# A helical minibinder for a Rhodococcus MarR regulator

The most distinctive residue of this site is a tryptophan, which projects from a helix with a histidine just before it and several arginines in the surrounding surface. It belongs to a MarR family winged helix-turn-helix transcriptional regulator from Rhodococcus, possibly just one domain of the protein. The binder was an 80-residue helical miniprotein. Nothing here was measured: the structures and all effects on binding are a prediction model's estimates, presumably reasonable ones.

Target sequence: MQLLDIHHRLGLEHRTLTRTIDSALRRHGLTHAKFEILDALVSATTAMAIVPLATKLQRHWTTTSSTVERLEAQGLVTRNKNPDNRRQSLVETTARGRAVYSAAQQSLLTLIESP

Starting binder: SEEEEIEAEIANMPFPQIEKKLKRGADILAEGMPSEKARKEIYEAAERIIAKAKKEGLSFKEAIKLLDKAHKEIKKKAAQ

Folding the sequences together gives this model.
């Protein structure tokens, strides 16, 4: 029964952490899905098309496209045509998107550093 | 949650929005095709699925399943 007790405790700790992360992100107008997209775009330092972005995040392209649309409506990302391939639309962060991402990242770091 | 909001939007999507999203989905999927022939096939499949969705009252979820199936088949064919 000790292994089942450990598994149960880890489950409780995971759910508590998830709620804490979601709460911290919500203060910045973000969900986990939105933060993941911003994090991927900032980390790549380059614009990305929807399918590669969805693949990197291990999500379906429709879900990624919908979340990008919501981020675009918030002014946190833009879509622009690739000048080298006009059939391809690229997603990149705006200055506001990078600022929101940095503030959200700092809030998450404060959680880790606070015992 | 945002995921719950997206799911509700999908479940209740009227046909004009389904058509718009399928056309955008065709652009997204065509970007990954290796040839102009494969790109044309993606757009043709999307148009057939849009027509089917209008005629039969398909949900967005049903239409996307058909588009995913067509995408996989076209991609496999283009790899040969």
């Amino acid at each position: 029964m000790q292994l089942l007790d450990i598994h149960h405790r880890l489950g409780l700790e995971h759910r508590t952490l998830t709620r804490t992360i979601d709460s911290a992100l919500r203060r910045h107008g973000l969900t986990h899905a939105k933060f993941e997209i911003l994090d991927a775009l900032v980390s790549a330092t380059t614009a990305m098309a929807i399918v590669p972005l969805a693949t990197k995040l291990q999500r379906h392209w429709t879900t990624t496209s919908s979340t990008v649309e919501r981020l675009e409506a918030q002014g946190l990302v833009t879509r622009n045509k690739n000048p080298d391939n006009r059939r391809q639309s690229l997603v990149e962060t705006t200055a506001r998107g990078r600022a929101v991402y940095s503030a959200a990242q700092q809030s998450l770091l404060t959680l880790i550093e606070s015992p | 949650s945002e995921e719950e909001e997206i799911e509700a939007e999908i479940a209740n999507m009227p046909f004009p929005q389904i058509e718009k999203k399928l056309k955008r989905g065709a652009d997204i999927l065509a970007e990954g095709m290796p040839s102009e022939k494969a790109r044309k096939e993606i757009y043709e499949a999307a148009e057939r699925i849009i027509a089917k969705a209008k005629k039969e009252g398909l949900s967005f979820k049903e239409a996307i399943k058909l588009l995913d199936k067509a995408h996989k088949e076209i991609k496999k064919k283009a790899a040969q």

At each step, a script introduced mutations into the parent, meaning the best design up to that point, and the variant was compared with it. All mutations were in the binder.

## Helix 4 and the target's Trp61

Step 1 combined L29I and D68N. Leu29, in binder helix 2, lay against the target's Trp61, while Asp68, in helix 4, hydrogen-bonded to the target's His60 and Trp61. The result was a large predicted loss, and the model could not place the variant reliably. Asparagine is about the size of aspartate but trades a charged acceptor for a neutral amide, which may have weakened those bonds. This step alone could not separate the two mutations.

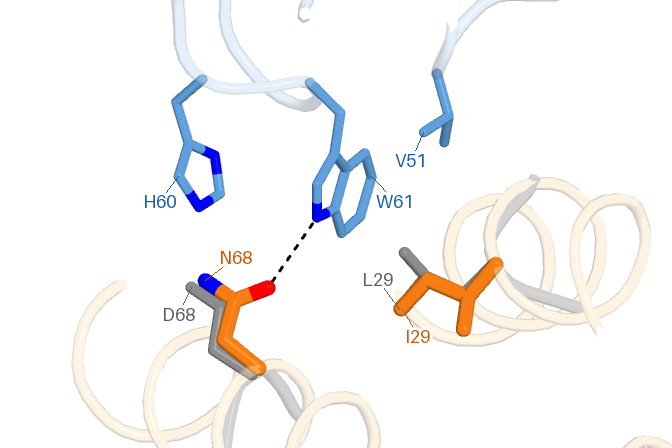
D68N and L29I near the target's Val51, His60 and Trp61, with old side chains in gray, new ones in orange and target residues in blue. Throughout, dashed lines are the polar contacts of just the one model drawn; the text goes by what most predictions agree on, which may be fewer bonds.

In step 2, E3Q altered a helix 1 glutamate paired with the target's Arg59. It came with I64Q, at a helix 4 residue resting on the target's Trp61 and Thr62, and D68H, at the aspartate bonded to His60 and Trp61. The calculation strongly disfavored the set and gave no dependable complex. Losing the acidic groups and putting a polar amide against the indole ring were both plausible causes.

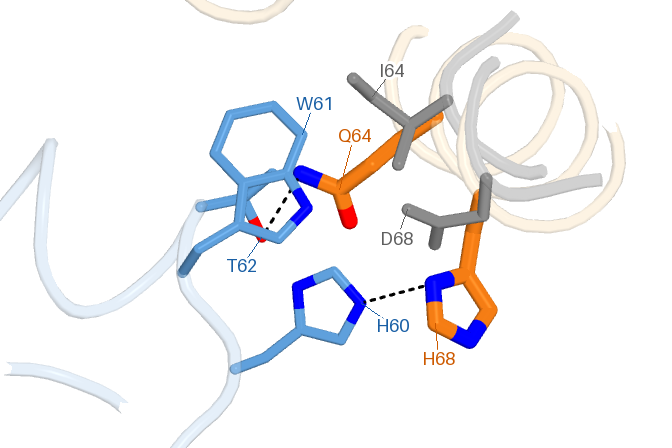
I64Q and D68H beside the target's His60, Trp61 and Thr62.

Step 3 made I64A and D68E at the same helix 4 sites, along with R39A in helix 3, where the arginine grazed the target's Arg87. This was a poorer predicted binder, again with an uncertain placement, so the starting design remained the parent. Alanine would cover less of Trp61, and glutamate, though still charged, might reach too far for the bonds aspartate made.

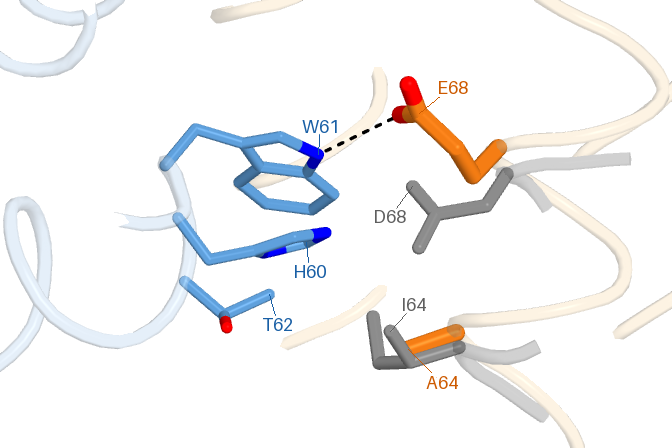
D68E and I64A with the target's His60, Trp61 and Thr62.

## Helix 2 and the target's Val51

The mutations of step 4 were I10E in helix 1, G32E in helix 2 and F60Y in helix 4. None of the original residues had a lasting contact with the target. Together they gave a predicted gain, and the variant became the parent. The new Glu32 lay against the target's Val51, Glu10 brushed its Ser66, and Tyr60 stayed clear. Added surface at position 32, or more negative charge facing a basic site, could have helped, but no mutation was tested alone.

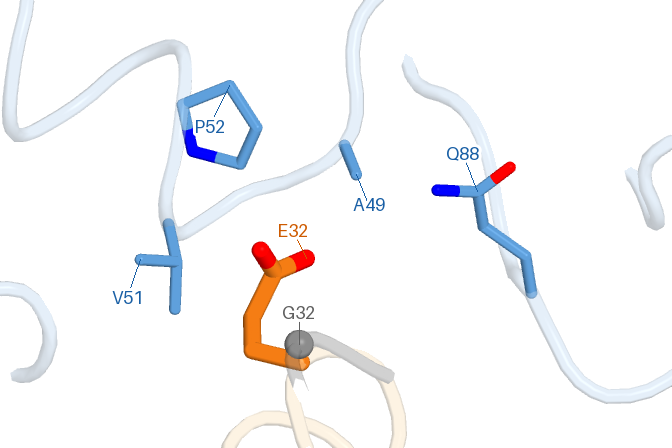
G32E among the target's Ala49, Val51, Pro52 and Gln88.

Step 5 tried E32T, at the residue now touching Val51, and E36Q, at a helix 3 glutamate forming a salt bridge with the target's Arg87. Predicted binding was essentially unchanged, and the parent was kept. Thr32 still met Val51, whereas Gln36 only skimmed Arg87. Apparently neither that salt bridge nor a charge at position 32 was essential.

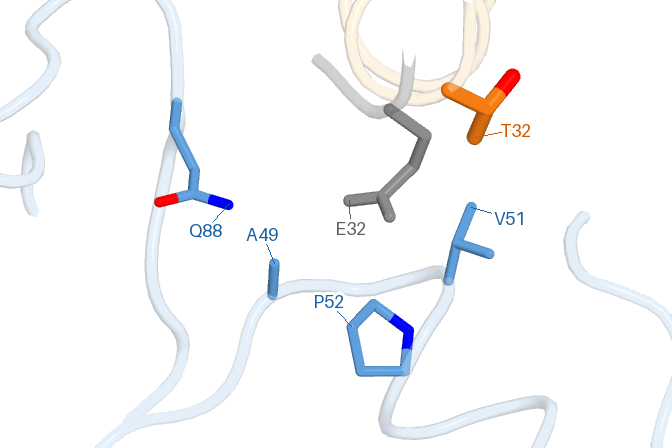
E32T near the target's Ala49, Val51, Pro52 and Gln88.

Step 6 brought together L29I, E36K and K65E. Leu29 touched Trp61, Glu36 paired with Arg87, and the binder's Lys65 in helix 4 had no regular partner. The calculation had no real preference, so the parent stayed. Ile29 kept the Trp61 contact, Lys36 and Glu65 made none, and the binder's Glu31 and Arg39 settled against Arg87. The tolerance of isoleucine here pointed to D68N as the likelier problem in step 1, although the backgrounds differed.

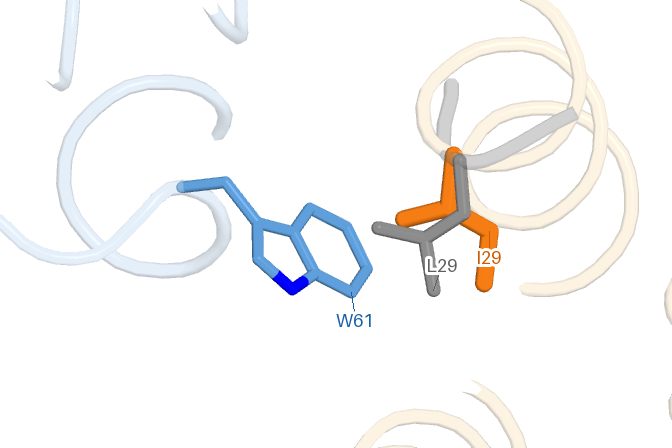
L29I next to the target's Trp61.

Step 7 introduced I6Y, G25L and E32L. Ile6 in helix 1 leaned on the target's Arg70, Gly25 in helix 2 lightly touched Trp61, and Glu32 met Val51. A large predicted loss followed, with no trustworthy arrangement of the chains. All three mutations added bulk or hydrophobic surface. Crowding was a reasonable suspicion, especially where a glycine had let helix 2 approach the tryptophan.

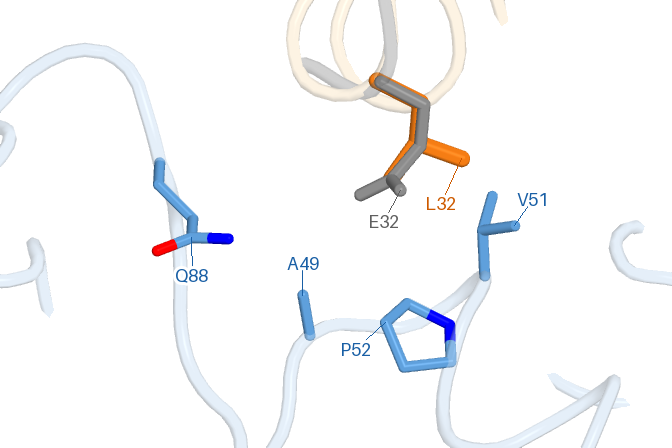
E32L near the target's Val51, Pro52 and Gln88, with the variant overlaid on the parent's pose.

In step 8, K21L replaced a helix 2 lysine paired with the target's Glu69, and E32R reversed the charge next to Val51. The variant was a much poorer predicted binder and could not be docked with any certainty. Leucine cannot form a salt bridge, and a long cation at position 32 may have been unwelcome near the basic loop carrying the target's Arg87.

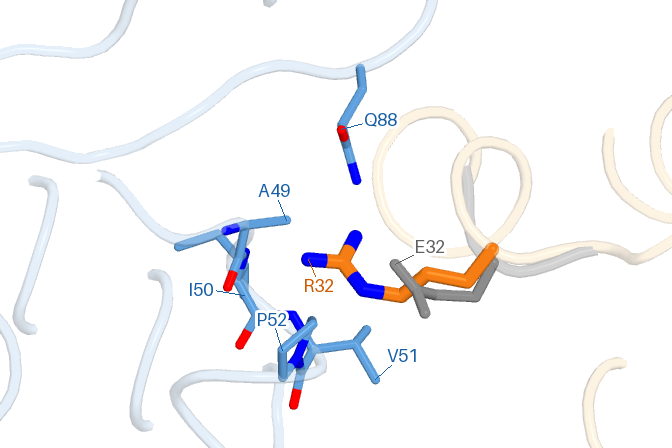
E32R by the target's Ile50, Val51, Pro52 and Gln88, shown with the variant superposed on the parent's pose.

Step 9 changed helix 2 with L29F, E31V and E32W. Leu29 and Glu32 touched Trp61 and Val51, respectively, while Glu31 lay along the target's Gln88 and hydrogen-bonded to the backbone of its Ser89. These mutations were heavily disfavored by the calculation, which found no convincing binding mode. Valine could not keep the backbone bond, and the aromatic rings may have been too large for this face.

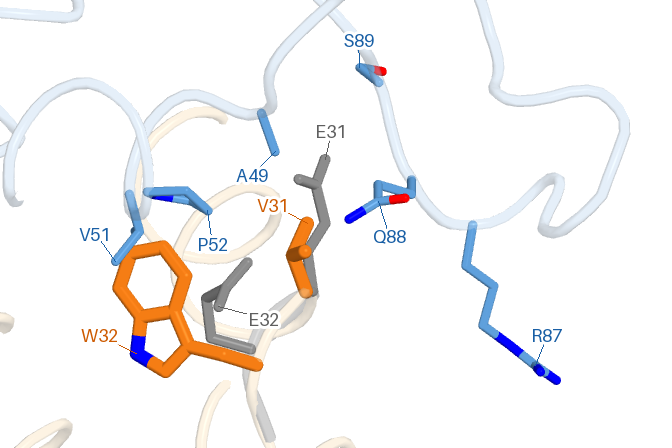
E32W and E31V near the target's Val51, Pro52, Gln88 and Ser89, with the variant laid over the parent's pose.

## Helix 1 and the polar edges

Step 10 consisted of E2I, E5S and E31H. Glu2 and Glu5, in helix 1, formed salt bridges with the target's Arg70. Glu2 also hydrogen-bonded to the target's Thr31 and touched its Lys34, while the binder's Glu31 engaged Gln88 and Ser89. The outcome was a predicted loss. Ile2 retained only a contact with Thr31, and Ser5 no longer reached the target. His31 bonded to the target's Asn85 and Gln88 instead of Ser89, and the binder's Arg24 came against the target's Arg79. The new bonds presumably did not make up for the lost charge pairs and backbone bond.

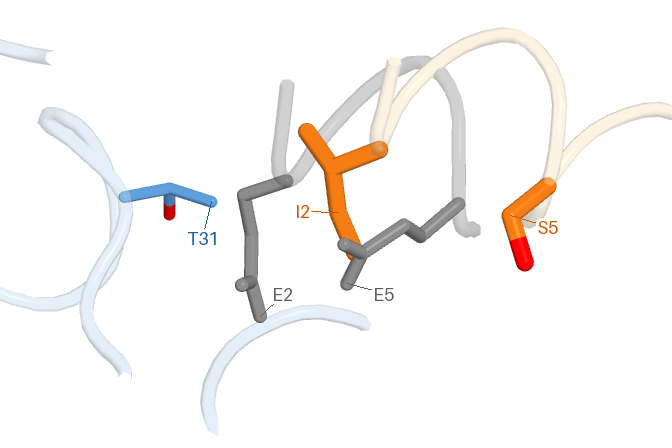
E2I and E5S with the target's Thr31, and the old binder overlaid on the new pose.

Step 11 paired E2D, at the glutamate engaging Thr31, Lys34 and Arg70, with K72E, at a helix 4 lysine that made no consistent contact. The calculation favored this variant, and it became the parent. Asp2 preserved the Thr31 hydrogen bond and the Arg70 salt bridge. The binder's Glu72 remained out of contact, and its Arg39 rested against Arg87. These contacts did not clearly explain the improvement, though a more negative binder may have suited the basic surface.

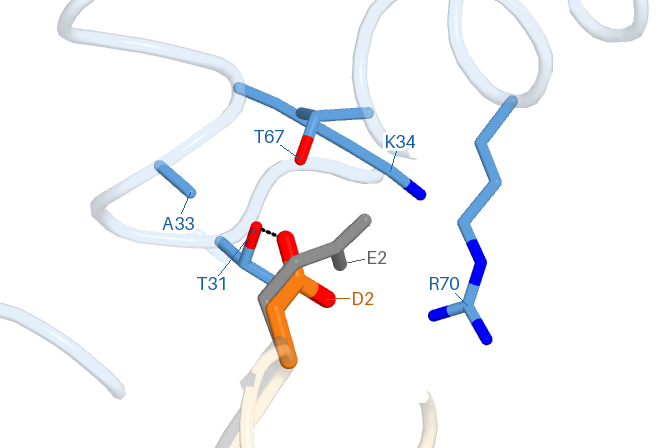
E2D among the target's Thr31, Ala33, Lys34, Thr67 and Arg70.

Step 12 applied E3N to the partner of Arg59 and D68Y to the partner of His60 and Trp61. Predicted binding fell sharply, and the binder's position became uncertain. Asparagine gave up the salt bridge, and tyrosine put a large ring where a small carboxylate had fitted. Either could have contributed.

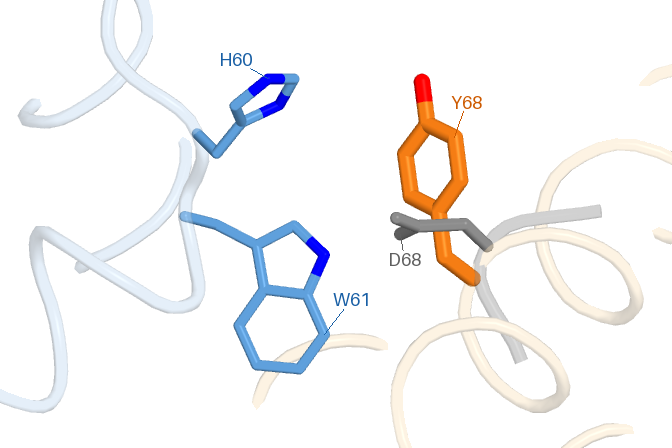
D68Y beside the target's His60 and Trp61.

For step 13, the mutations were K21R, at the lysine paired with the target's Glu69, and E31N, at the glutamate reaching Gln88 and the Ser89 backbone. They produced a poorer predicted binder. Arg21 kept the salt bridge and lay closer along Glu69. Asn31 touched Arg87 and Gln88 but bonded to the backbone of Arg87 instead of Ser89, and the binder's Glu32 lost a contact it had been making with the target's Pro52. The shorter side chain at position 31 seemed the likelier cause, since it could have shifted this end of helix 2.

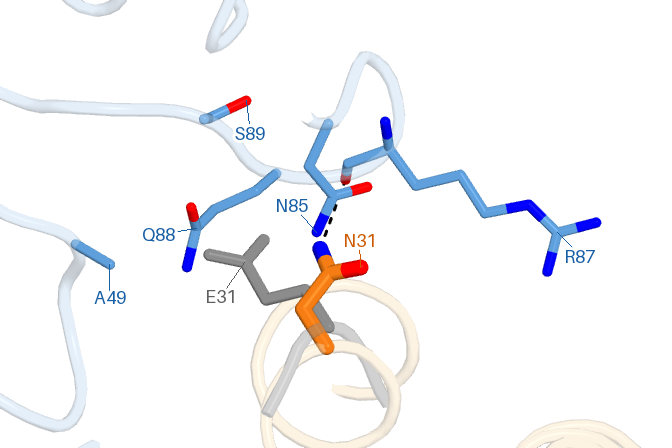
E31N near the target's Asn85, Arg87, Gln88 and Ser89.

## The Trp61 face and its rim

Step 14 made R24A and L29W in helix 2. Arg24 had lain against the target's Glu69 in a salt bridge, close to the like-charged Arg79, and Leu29 had touched Trp61. This was a large predicted loss. Ala24 made no contact. Trp29 reached both Trp61 and Val51, while the binder's Glu32 lost Val51, Pro52 and a hydrogen bond to Gln88. The indole may have displaced its neighbor, although the missing salt bridge could also have mattered.

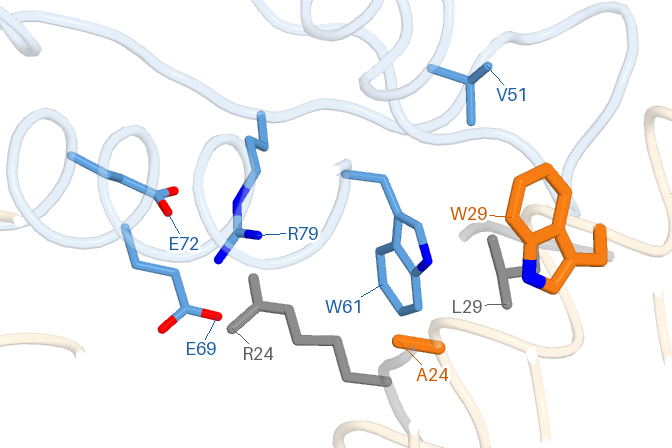
L29W and R24A with the target's Val51, Trp61, Glu69, Glu72 and Arg79.

Step 15 introduced E36A in helix 3 and H71E in helix 4. In this parent, neither Glu36 nor His71 held a persistent contact with the target. The variant was a better predicted binder and was adopted as the parent. Neither new residue engaged the target, so contacts offered no explanation. Alanine's preference for helices or the relocation of a negative charge might have played a part.

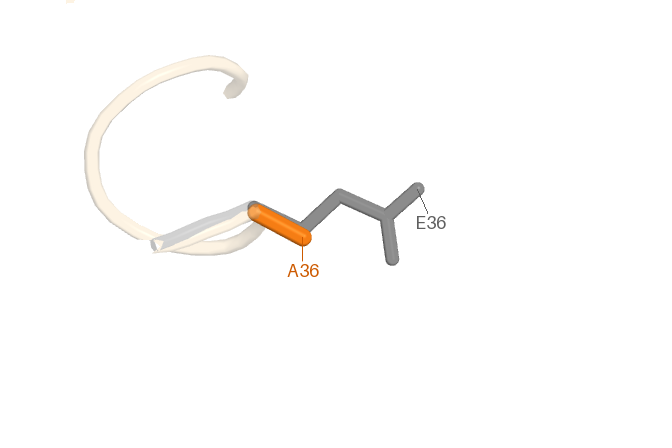
E36A, with no target residue near enough to be drawn.

In step 16, E3L replaced the glutamate paired with Arg59, and E31T replaced the one bonded to the Ser89 backbone. The calculation disfavored the pair. Leu3 touched the target's Ala33 instead, and Thr31 of the binder kept only the contact with Gln88. The binder's Asp2 no longer lay against Arg70, and its Glu32 lost Pro52 and the bond to Gln88. Simple surface contact seemed a poor substitute for the polar interactions at these edges.

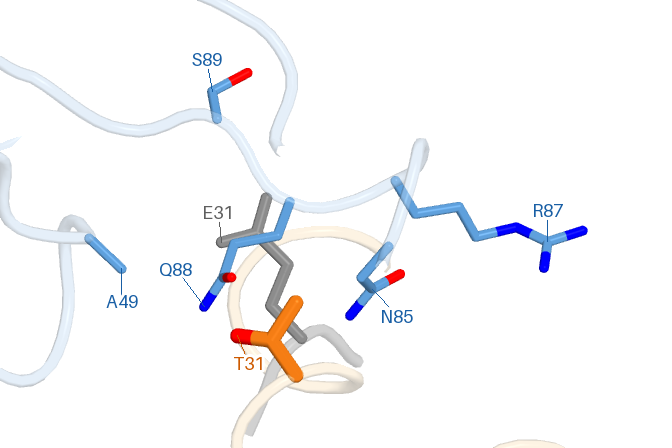
E31T near the target's Asn85, Arg87, Gln88 and Ser89.

Step 17 combined I6W and D68K. Ile6 sat against the target's Ser66 and Arg70, and Asp68 touched His60 and bonded to both it and Trp61. The variant was a far poorer predicted binder. Trp6 kept the same partners, but the binder's Asp2 lost its contact with Lys34 and its salt bridge with Arg70. Lys68 lay against His60 and Thr62 without the hydrogen bonds. The binder's Glu71 gained a bond to Trp61 and its Glu31 touched Arg87, evidently without compensating. Both the charge reversal and crowding around helix 1 were plausible causes.

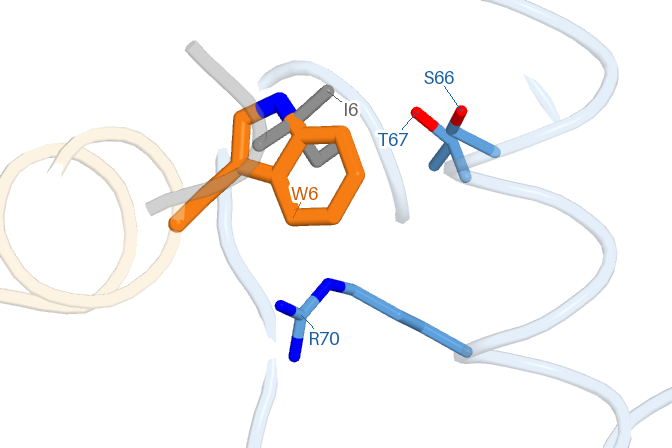
I6W against the target's Ser66, Thr67 and Arg70.

## The interface as a whole

The best design came from step 15 and carried E2D, I10E, G32E, E36A, F60Y, H71E and K72E. It was a far better predicted binder than the start, with a confidently modelled interface.

Final binder: SDEEEIEAEEANMPFPQIEKKLKRGADILAEEMPSAKARKEIYEAAERIIAKAKKEGLSYKEAIKLLDKAEEEIKKKAAQ

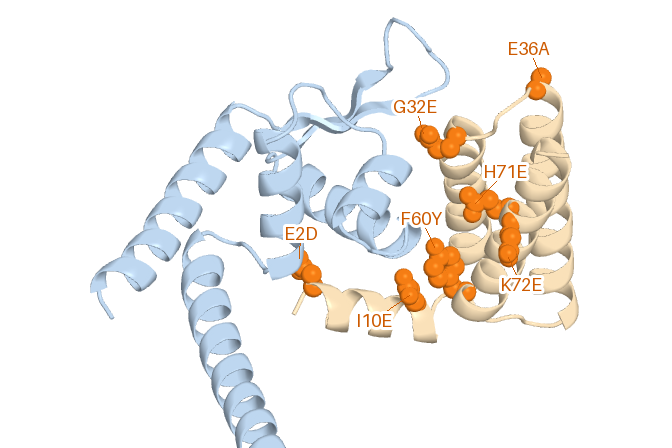
The final complex, with the target in pale blue, the binder in pale orange and side chains that differ from the start as orange spheres.

The predictions favored an aliphatic cradle for the target's Trp61, formed by the binder's Ile28, Leu29, Ile64 and Leu67, with Asp68 hydrogen-bonding to His60 and Trp61. Isoleucine was tolerated at position 29, but variants with aromatics there were disfavored. So was every variant that replaced Ile64 or Asp68, though always alongside other mutations.

Around this core, the calculation preferred charges that complemented the target. On binder helix 1, acids at positions 2, 5 and 9 met Arg70, Asp2 also met Lys34, and Glu3 met Arg59, with Ile6 lying against Ser66 and Arg70. On helix 2, Lys21 paired with the target's Glu69, and Glu31 had the length to reach the Ser89 backbone. Glutamate or threonine suited position 32 beside Val51, while the salt bridge from position 36 appeared dispensable.

The predictions argued against combinations that stripped these charges or added bulk at binder positions 6, 25, 29 and 32. They favored keeping the core intact and adjusting the periphery, mostly with acidic side chains.